# Reshaping a minibinder for 5-formyltetrahydrofolate cyclo-ligase

The target was 5-formyltetrahydrofolate cyclo-ligase from Akkermansiaceae, and the binder was a 66-residue miniprotein. Every structure and binding outcome here was computed, with nothing measured in a lab.

Target sequence: MPETSTALLKQKLRGAVLSRLKALPDETRAHYSADLRTRLAPLLSGDTPLNICLFAPLAHEVDLMPLLKDHPQHRYHFPLCLPGRKLAFHLVRNPVEDLEPGVLGILAPKPALPLLAPEAADLIIVPGVAFTKDGNRLGYGGGYYDRYLPLCRQARLVSTAFPEQMQDTLPHDIHDCTIPLILTAGKR

Starting binder: MSLVDRLKRAYEDFRRSGEVDPRDEEALMEILFEAKEELSRMSGEEARRVKEVYRRIAEEVRERFR

Predicted structure:
């Protein structure tokens, strides 16, 4: 099958998974989010401050924002989309003051905030639409993290998944990044 | 060609390709970045029209910037 056929299969699967996620009750999403924050806690324990790449959630996504208060010893960095499918991560200390609507209204850090060198990232929570147990990730299609993650030579890569995001298999592309650790919330 | 027309054309091209052609996606992203920057310097009825079209397209493709 040509590459266009694989891309169409990915887009169809994204649509199906996103539809299920958007249909989840708010209380179910909140419960999964709390469970995933608990499962992340062992990675966030310890006295040494880490540089952590996080993200402001879309309405259907896991809410990890409470980590800033629950594990305040760390430095949390948020993505800003740039032209050319590039990401920059900037330090956010106060989400209310530091985040603003970026391109397309997605909350993003103000560009003047301190820039994270990709090599300095210690832990990256990588968003996605769907995942496999083997660490394959289906992203949103823009390729932003797939371009950024290879620059982060020291970072641990972790994704958080609702049960509805887990798939037995995913369409494969040689350019897709693999996530070594995928934390899955318990079913409800 | 107006910014509104450019936005609509880029979105239509992106949708016509089945949302999988990287060239159409890149063109749409480029005009969306341009529109956001221009809106910061615009006012009045023209700004309102651009903002409405921008927001509609943005909601349709927002997840692509994740």
């Amino acid at each position: 099958m040509p590459e266009t056929s694989t891309a169409l299969l990915k887009q169809k699967l994204r649509g199906a998974v996103l539809s299920r996620l958007k249909a989840l009750p708010d209380e179910t999403r909140a419960h999964y989010s709390a469970d995933l924050r608990t499962r992340l806690a062992p990675l966030l324990s310890g006295d040494t401050p880490l540089n952590i790449c996080l993200f402001a959630p879309l309405a259907h996504e896991v809410d990890l924002m409470p980590l800033l208060k629950d594990h305040p010893q760390h430095r949390y960095h948020f993505p800003l989309c740039l032209p050319g499918r590039k990401l920059a991560f900037h330090l956010v200390r106060n989400p209310v003051e530091d985040l603003e609507p970026g391109v397309l209204g997605i909350l993003a850090p103000k560009p003047a905030l301190p820039l994270l060198a990709p090599e300095a990232a210690d832990l990256i929570i990588v968003p996605g639409v769907a995942f496999t147990k083997d660490g394959n990730r289906l992203g949103y299609g823009g390729g932003y993290y797939d371009r950024y993650l290879p620059l982060c030579r020291q970072a641990r890569l972790v994704s958080t998944a609702f049960p509805e995001q887990m798939q037995d298999t995913l369409p494969h592309d040689i350019h897709d990044c693999t996530i070594p650790l995928i934390l899955t919330a318990g079913k409800r | 060609m107006s910014l509104v027309d450019r936005l609509k054309r880029a979105y239509e091209d992106f949708r016509r390709s089945g949302e999988v052609d990287p060239r159409d996606e890149e063109a749409l992203m480029e005009i969306l970045f341009e529109a956001k920057e221009e809106l910061s310097r615009m006012s009045g009825e023209e700004a309102r029209r651009v903002k409405e079209v921008y927001r509609r397209i943005a909601e349709e493709v927002r997840e692509r910037f994740r």

The starting design sat on the target mainly through its second and third helices. Helix 2 offered two glutamates to target R85 and laid F33 against target C81, L82, P83 and V103. Residues from both helices surrounded target L104. The binder's tail reached target K22, E61 and Y140, while an earlier loop touched target A7, L8 and Q11.

Each candidate was made from the running best, initially this design, and compared with it.

## 1. F33M

In helix 2, F33 rested against target C81, L82, P83 and V103. Relative to the running best, F33M made the design a poorer predicted binder.

The variant could not be placed reliably, so its contacts were unknown. Methionine is also hydrophobic, but this patch may prefer a broad, rigid ring to a flexible chain.

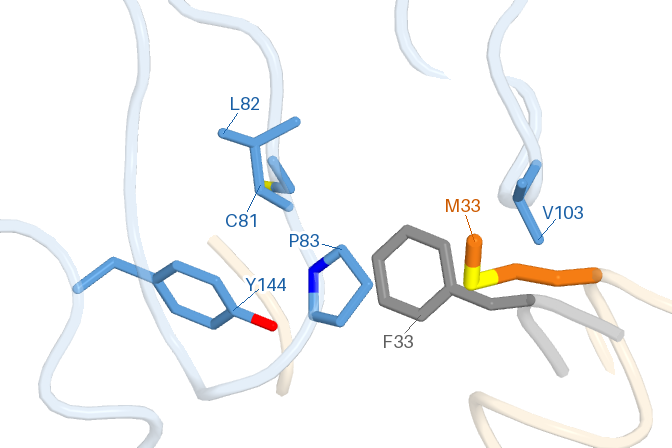
F33M beside target C81, P83 and V103, with the old side chain in gray, the new one in orange and target residues in blue. Dashes in these pictures mark polar contacts in a single prediction; the text goes by what most predictions agree on, which may be fewer bonds.

## 2. Y54I

Y54, in helix 3, hydrogen-bonded to the backbone of target L104. Swapping it for isoleucine lowered predicted affinity sharply.

No dependable model of the complex emerged. Isoleucine is shorter and branches close to the backbone, so it may have lacked the reach or shape to meet this target loop.

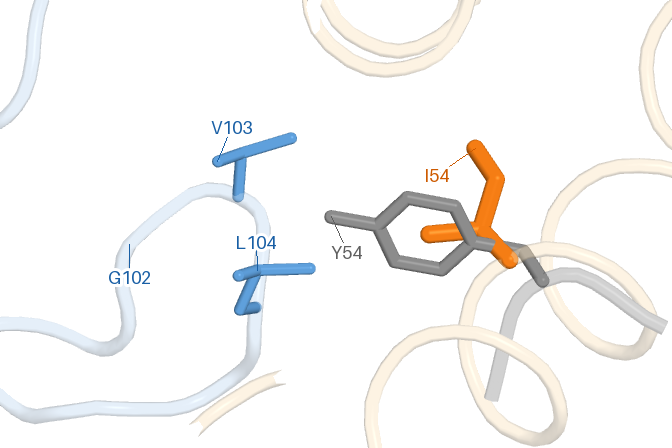
Y54I with target G102, V103 and L104.

## 3. L32E

L32, in helix 2, leaned on target L104. What L32E did, basically, was reduce predicted binding by a wide margin.

The binding geometry was again uncertain. A carboxylate pressed against leucine would lose water without gaining a charged partner, a plausible source of the penalty.

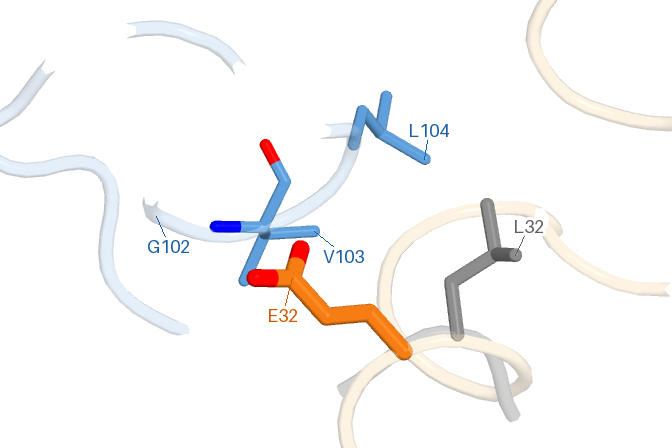
L32E, overlaid on the earlier design's pose, with target G102, V103 and L104.

## 4. Y54K + R64N

Y54 bonded to the backbone of target L104. R64, late in helix 3, lay against target G141 and bonded to its backbone, close to the like charge of target R14. Introducing Y54K + R64N decreased predicted affinity.

Both changes could have disturbed backbone contacts, but without a trustworthy pose or separate variants, neither could be singled out.

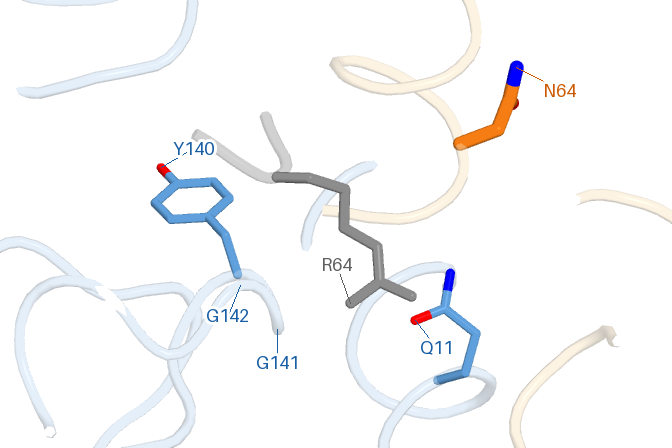
R64N, overlaid on the earlier design's pose, with target Q11, Y140, G141 and G142.

## 5. P22E

P22, near the start of helix 2, only grazed target R85. Binding-wise, the P22E variant was predicted to be improved, and it became the running best.

E22 also just brushed that arginine, so direct contacts did not explain the gain. Longer-range attraction or a more adaptable backbone may have helped.

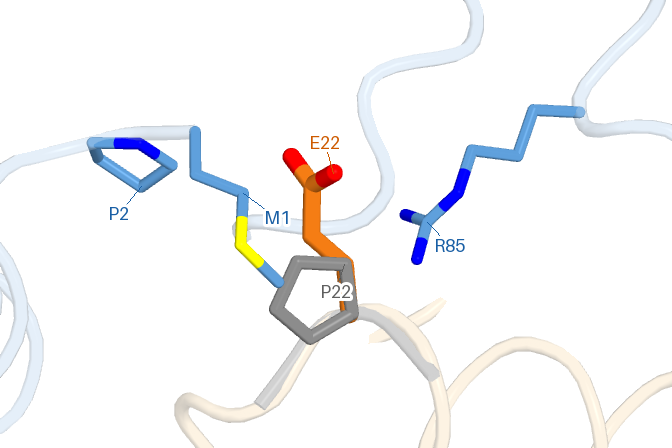
P22E with target M1, P2 and R85.

## 6. E19A + E63D

Loop residue E19 hydrogen-bonded to target Q11. E63, in helix 3, formed a salt bridge with target K22, hydrogen-bonded to target H60 and touched target Y140. Relative to the running best, E19A + E63D gave a roughly equivalent predicted binder, and neither change was kept.

A19 still touched target Q11, while D63 held on to target K22 and Y140 but left H60. The lost hydrogen bonds seemed dispensable, although opposing effects could have cancelled.

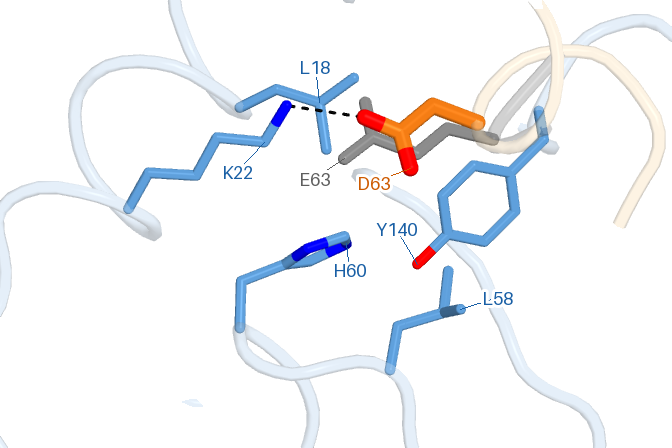
E63D with target K22, H60 and Y140.

## 7. E26Q + E63V

E26, in helix 2, paired with target R85, and E63 paired with target K22 while contacting target H60 and Y140. Neutralizing both with E26Q + E63V lowered predicted affinity.

Q26 hardly reached target R85, and V63 retained only target Y140. Binder E22 and E19 picked up salt bridges to target R85 and R14, respectively, though E19 lost its bond to target Q11. These apparently could not replace the original ion pairs.

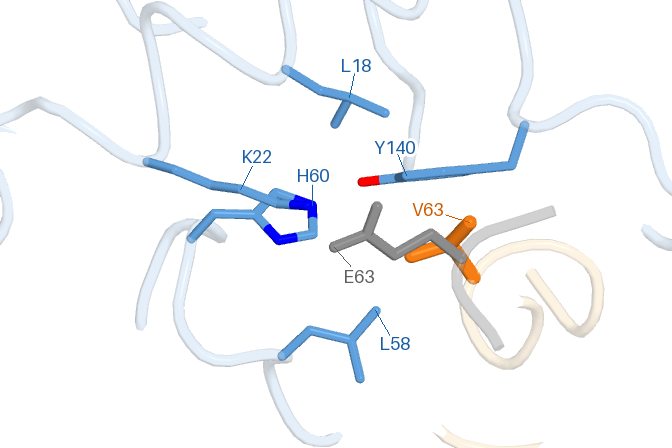
E63V with target K22, H60 and Y140.

## 8. E25K + E63D

E25, in helix 2, made a salt bridge with target R85, while E63 contacted target K22, H60 and Y140. What E25K + E63D did was boost predicted binding greatly, and both changes were carried forward.

K25 lay along target R85 and hydrogen-bonded to the backbone of target G141. D63 kept its salt bridge and settled against target L18. Binder E22 now paired with target R85, V20 reached target Q11, and R64 moved away from target G141 and the repulsive R14.

Lysine's long stem and terminal amine may have suited this gap, with E22 covering the vacated salt bridge. Since E63D had appeared in a neutral pair, K25 was the likelier contributor, but it was not tested alone.

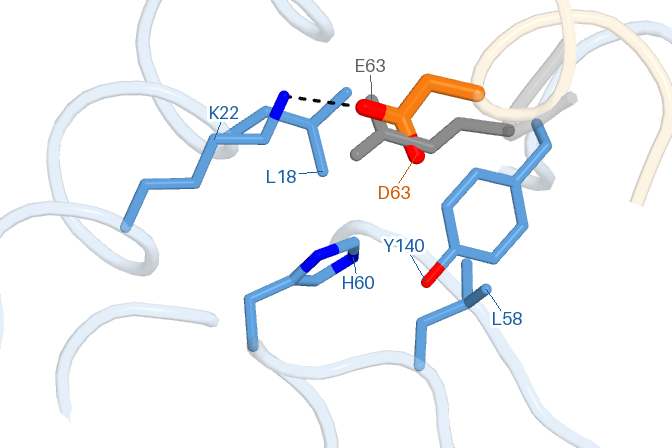
E63D with target L18, K22 and H60.

## 9. E26D + R64Y

By now E26 scarcely touched target R85, and R64 made a backbone-to-backbone hydrogen bond with target G142. Introducing E26D + R64Y increased predicted affinity, giving a new running best.

D26 formed a salt bridge with target R85. Y64 preserved the backbone bond and rested on target Q11, which lost its hydrogen bond to binder E19. Binder M29 also met target V103. A better-placed acid, the added aromatic surface or both could have accounted for the gain.

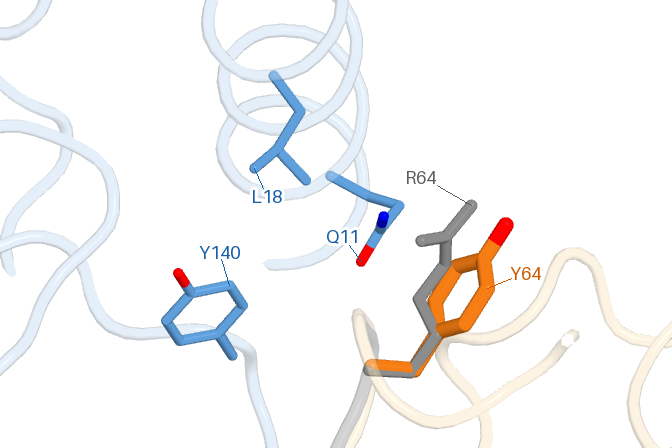
R64Y with target Q11, L18 and Y140.

## 10. E19K + R66N

E19 was only skimming target Q11. The terminal R66 formed a salt bridge with target E61, bonded to the backbone of target A56 and lay against target L58, I106 and Y140. Binding-wise, the E19K + R66N variant was predicted to be severely impaired.

K19 stayed peripheral, while N66 kept only target I106 and Y140. The likelier cause was position 66, where asparagine had neither the length nor the charge to stand in for arginine.

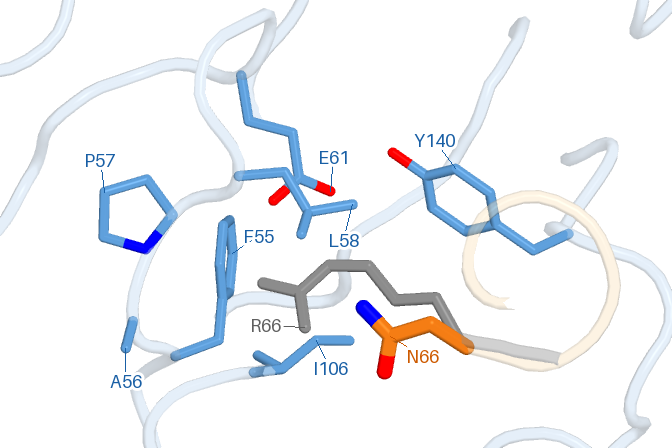
R66N with target A56, L58, E61, I106 and Y140.

## 11. D26M + R66E

D26 paired with target R85, and R66 with target E61 amid its other contacts. Relative to the running best, D26M + R66E made a far poorer predicted binder.

M26 touched target R85 without a salt bridge, and binder E22 lost a backbone hydrogen bond to that arginine. E66 still touched target Y140 but brought a negative charge near target E61. Losing both ion pairs and adding repulsion probably combined to hurt.

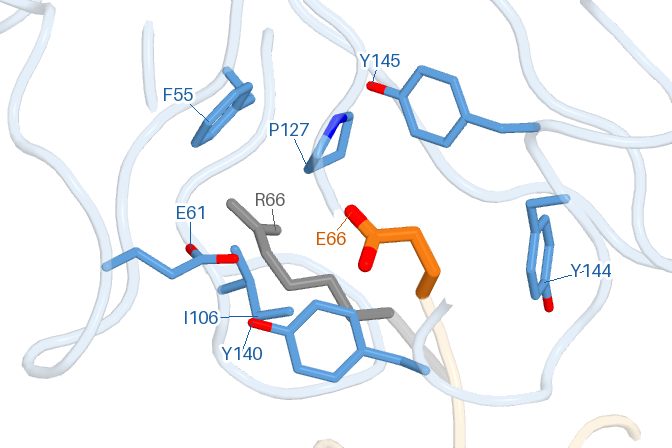
R66E with target E61, I106 and Y140.

## 12. K25E + Y54L

K25 lay along target R85 despite their like charges and bonded to the backbone of target G141. Y54 now bonded to the backbone of target V103. Together, K25E + Y54L lowered predicted affinity steeply.

E25 regained its salt bridge, but L54 found no lasting contact. Binder V20 left target Q11, M29 left target V103, and E22 lost its backbone bond to target R85, although Y64 gained contact with target G141. The result echoed Y54I, but also undid part of an earlier gain, so either change could have been responsible.

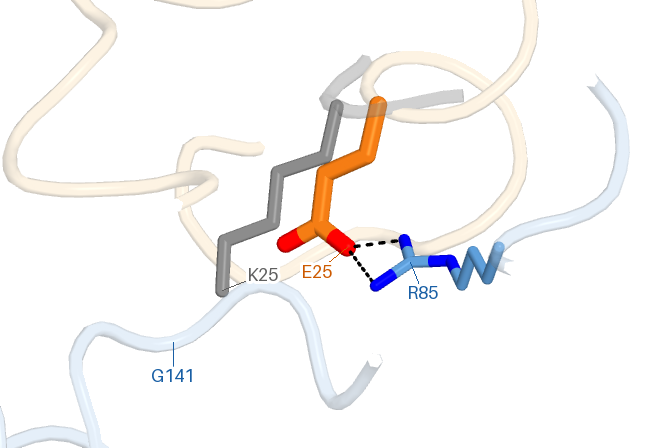
K25E with target R85 and G141.

## 13. F65L

F65, at the end of helix 3, now sat only loosely near target L104, Y140, G142 and Y144. What F65L did, basically, was leave predicted binding as it was, so F65 stayed.

L65 was just as loosely engaged, suggesting that the ring contributed little here. Nearby, binder D63 gained contact with target Y140, and R66 took over Y64's backbone bond to target G142. R66 lost its bond to target A56 but retained its salt bridge.

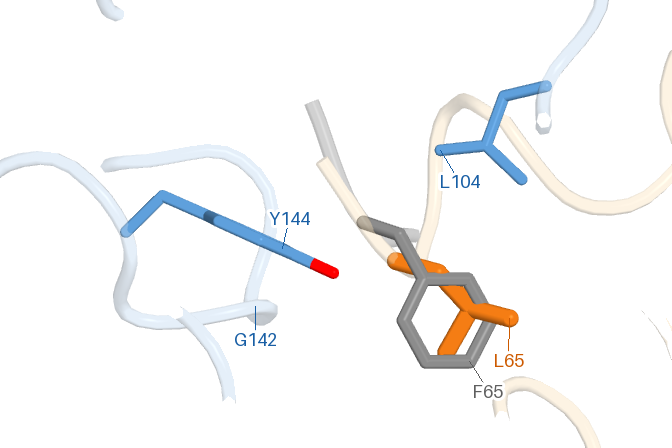
F65L with target L104, G142 and Y144.

## 14. R62Y + D63F

In helix 3, R62 stretched across target L58, L104 and I106, while D63 touched target L18 and paired with target K22. Introducing R62Y + D63F greatly decreased predicted affinity.

Y62 no longer reached target I106, and F63 traded its partners for target Y140. Binder M29 left target V103 and L104, while L32 and Y54 engaged L104. Losing the acid at 63 fitted the decline in candidate 7, though a second change was present both times.

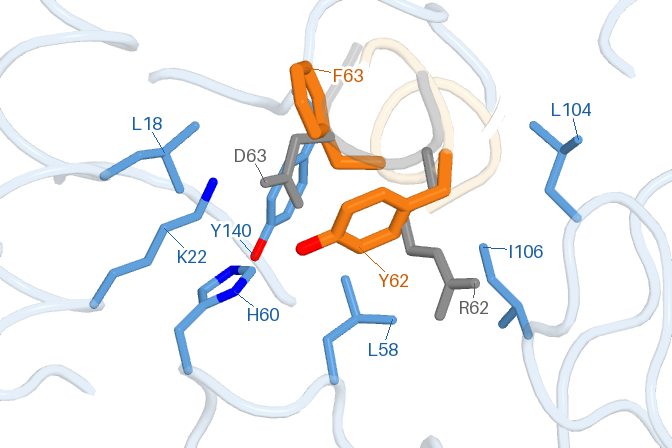
R62Y + D63F with target L18, K22, L58, L104, I106 and Y140.

## 15. Y54F + D63E

Y54 bonded to the backbone of target V103, and D63 contacted target L18 and K22. Binding-wise, the Y54F + D63E variant was predicted to be about unchanged, and it was not adopted.

F54 rested on target V103 as binder M29 withdrew from it, and F65 settled on target L104. E63 kept the salt bridge and touched target H60. Apparently a ring could serve at 54 without its hydroxyl, and either acid could serve at 63.

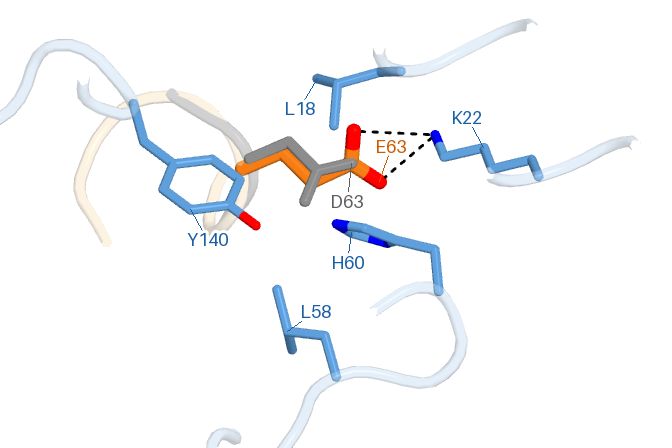
D63E with target L18, K22 and H60.

## 16. Y54K

Y54 still had its hydrogen bond to the backbone of target V103. Relative to the running best, Y54K gave an essentially equivalent predicted binder, so tyrosine remained.

K54 made the same bond, although binder M29 lost touch with target V103. Lysine, tyrosine and phenylalanine all extend farther than isoleucine or leucine, so reach may be what counted. This also cast suspicion on R64N in candidate 4, though the surrounding design had since changed.

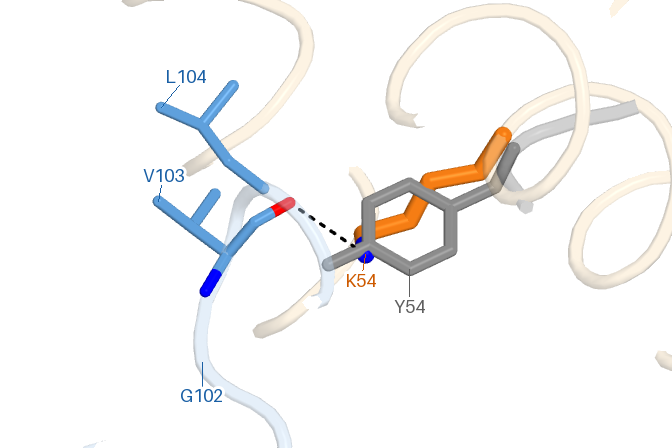
Y54K with target G102, V103 and L104.

## What this target wants from a binder

The overall best was candidate 9, carrying P22E + E25K + E26D + E63D + R64Y. It was predicted to bind far better than the start, with a confidently modelled interface.

Final binder: MSLVDRLKRAYEDFRRSGEVDERDKDALMEILFEAKEELSRMSGEEARRVKEVYRRIAEEVRDYFR

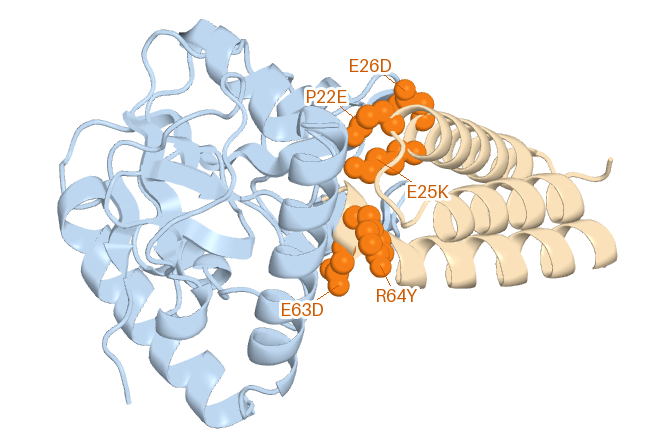
The final complex, with the target in pale blue, the binder in pale orange and side chains that differ from the start as orange spheres.

The predictions favored a hydrophobic centre: phenylalanine at binder position 33 against target C81 through P83 and V103, and leucine at 32 near target L104. Position 54 appeared to need a long or aromatic side chain to reach the target's V103 loop.

Around that centre, they favored acids at 22 and 26 for target R85, either acid at 63 for target K22, and arginine at 66 for target E61. The best design also had K25 reaching target G141, R62 spanning target L58, L104 and I106, and Y64 on target Q11. Apart from position 22, this evidence came from paired changes. Position 65 tolerated leucine, and 19 seemed to tolerate alanine.

The predictions argued against methionine at 33, an acid at 32 and short, branched side chains at 54. Less directly, they argued against stripping the charge from 26, 63 or 66, or placing an acid beside target E61.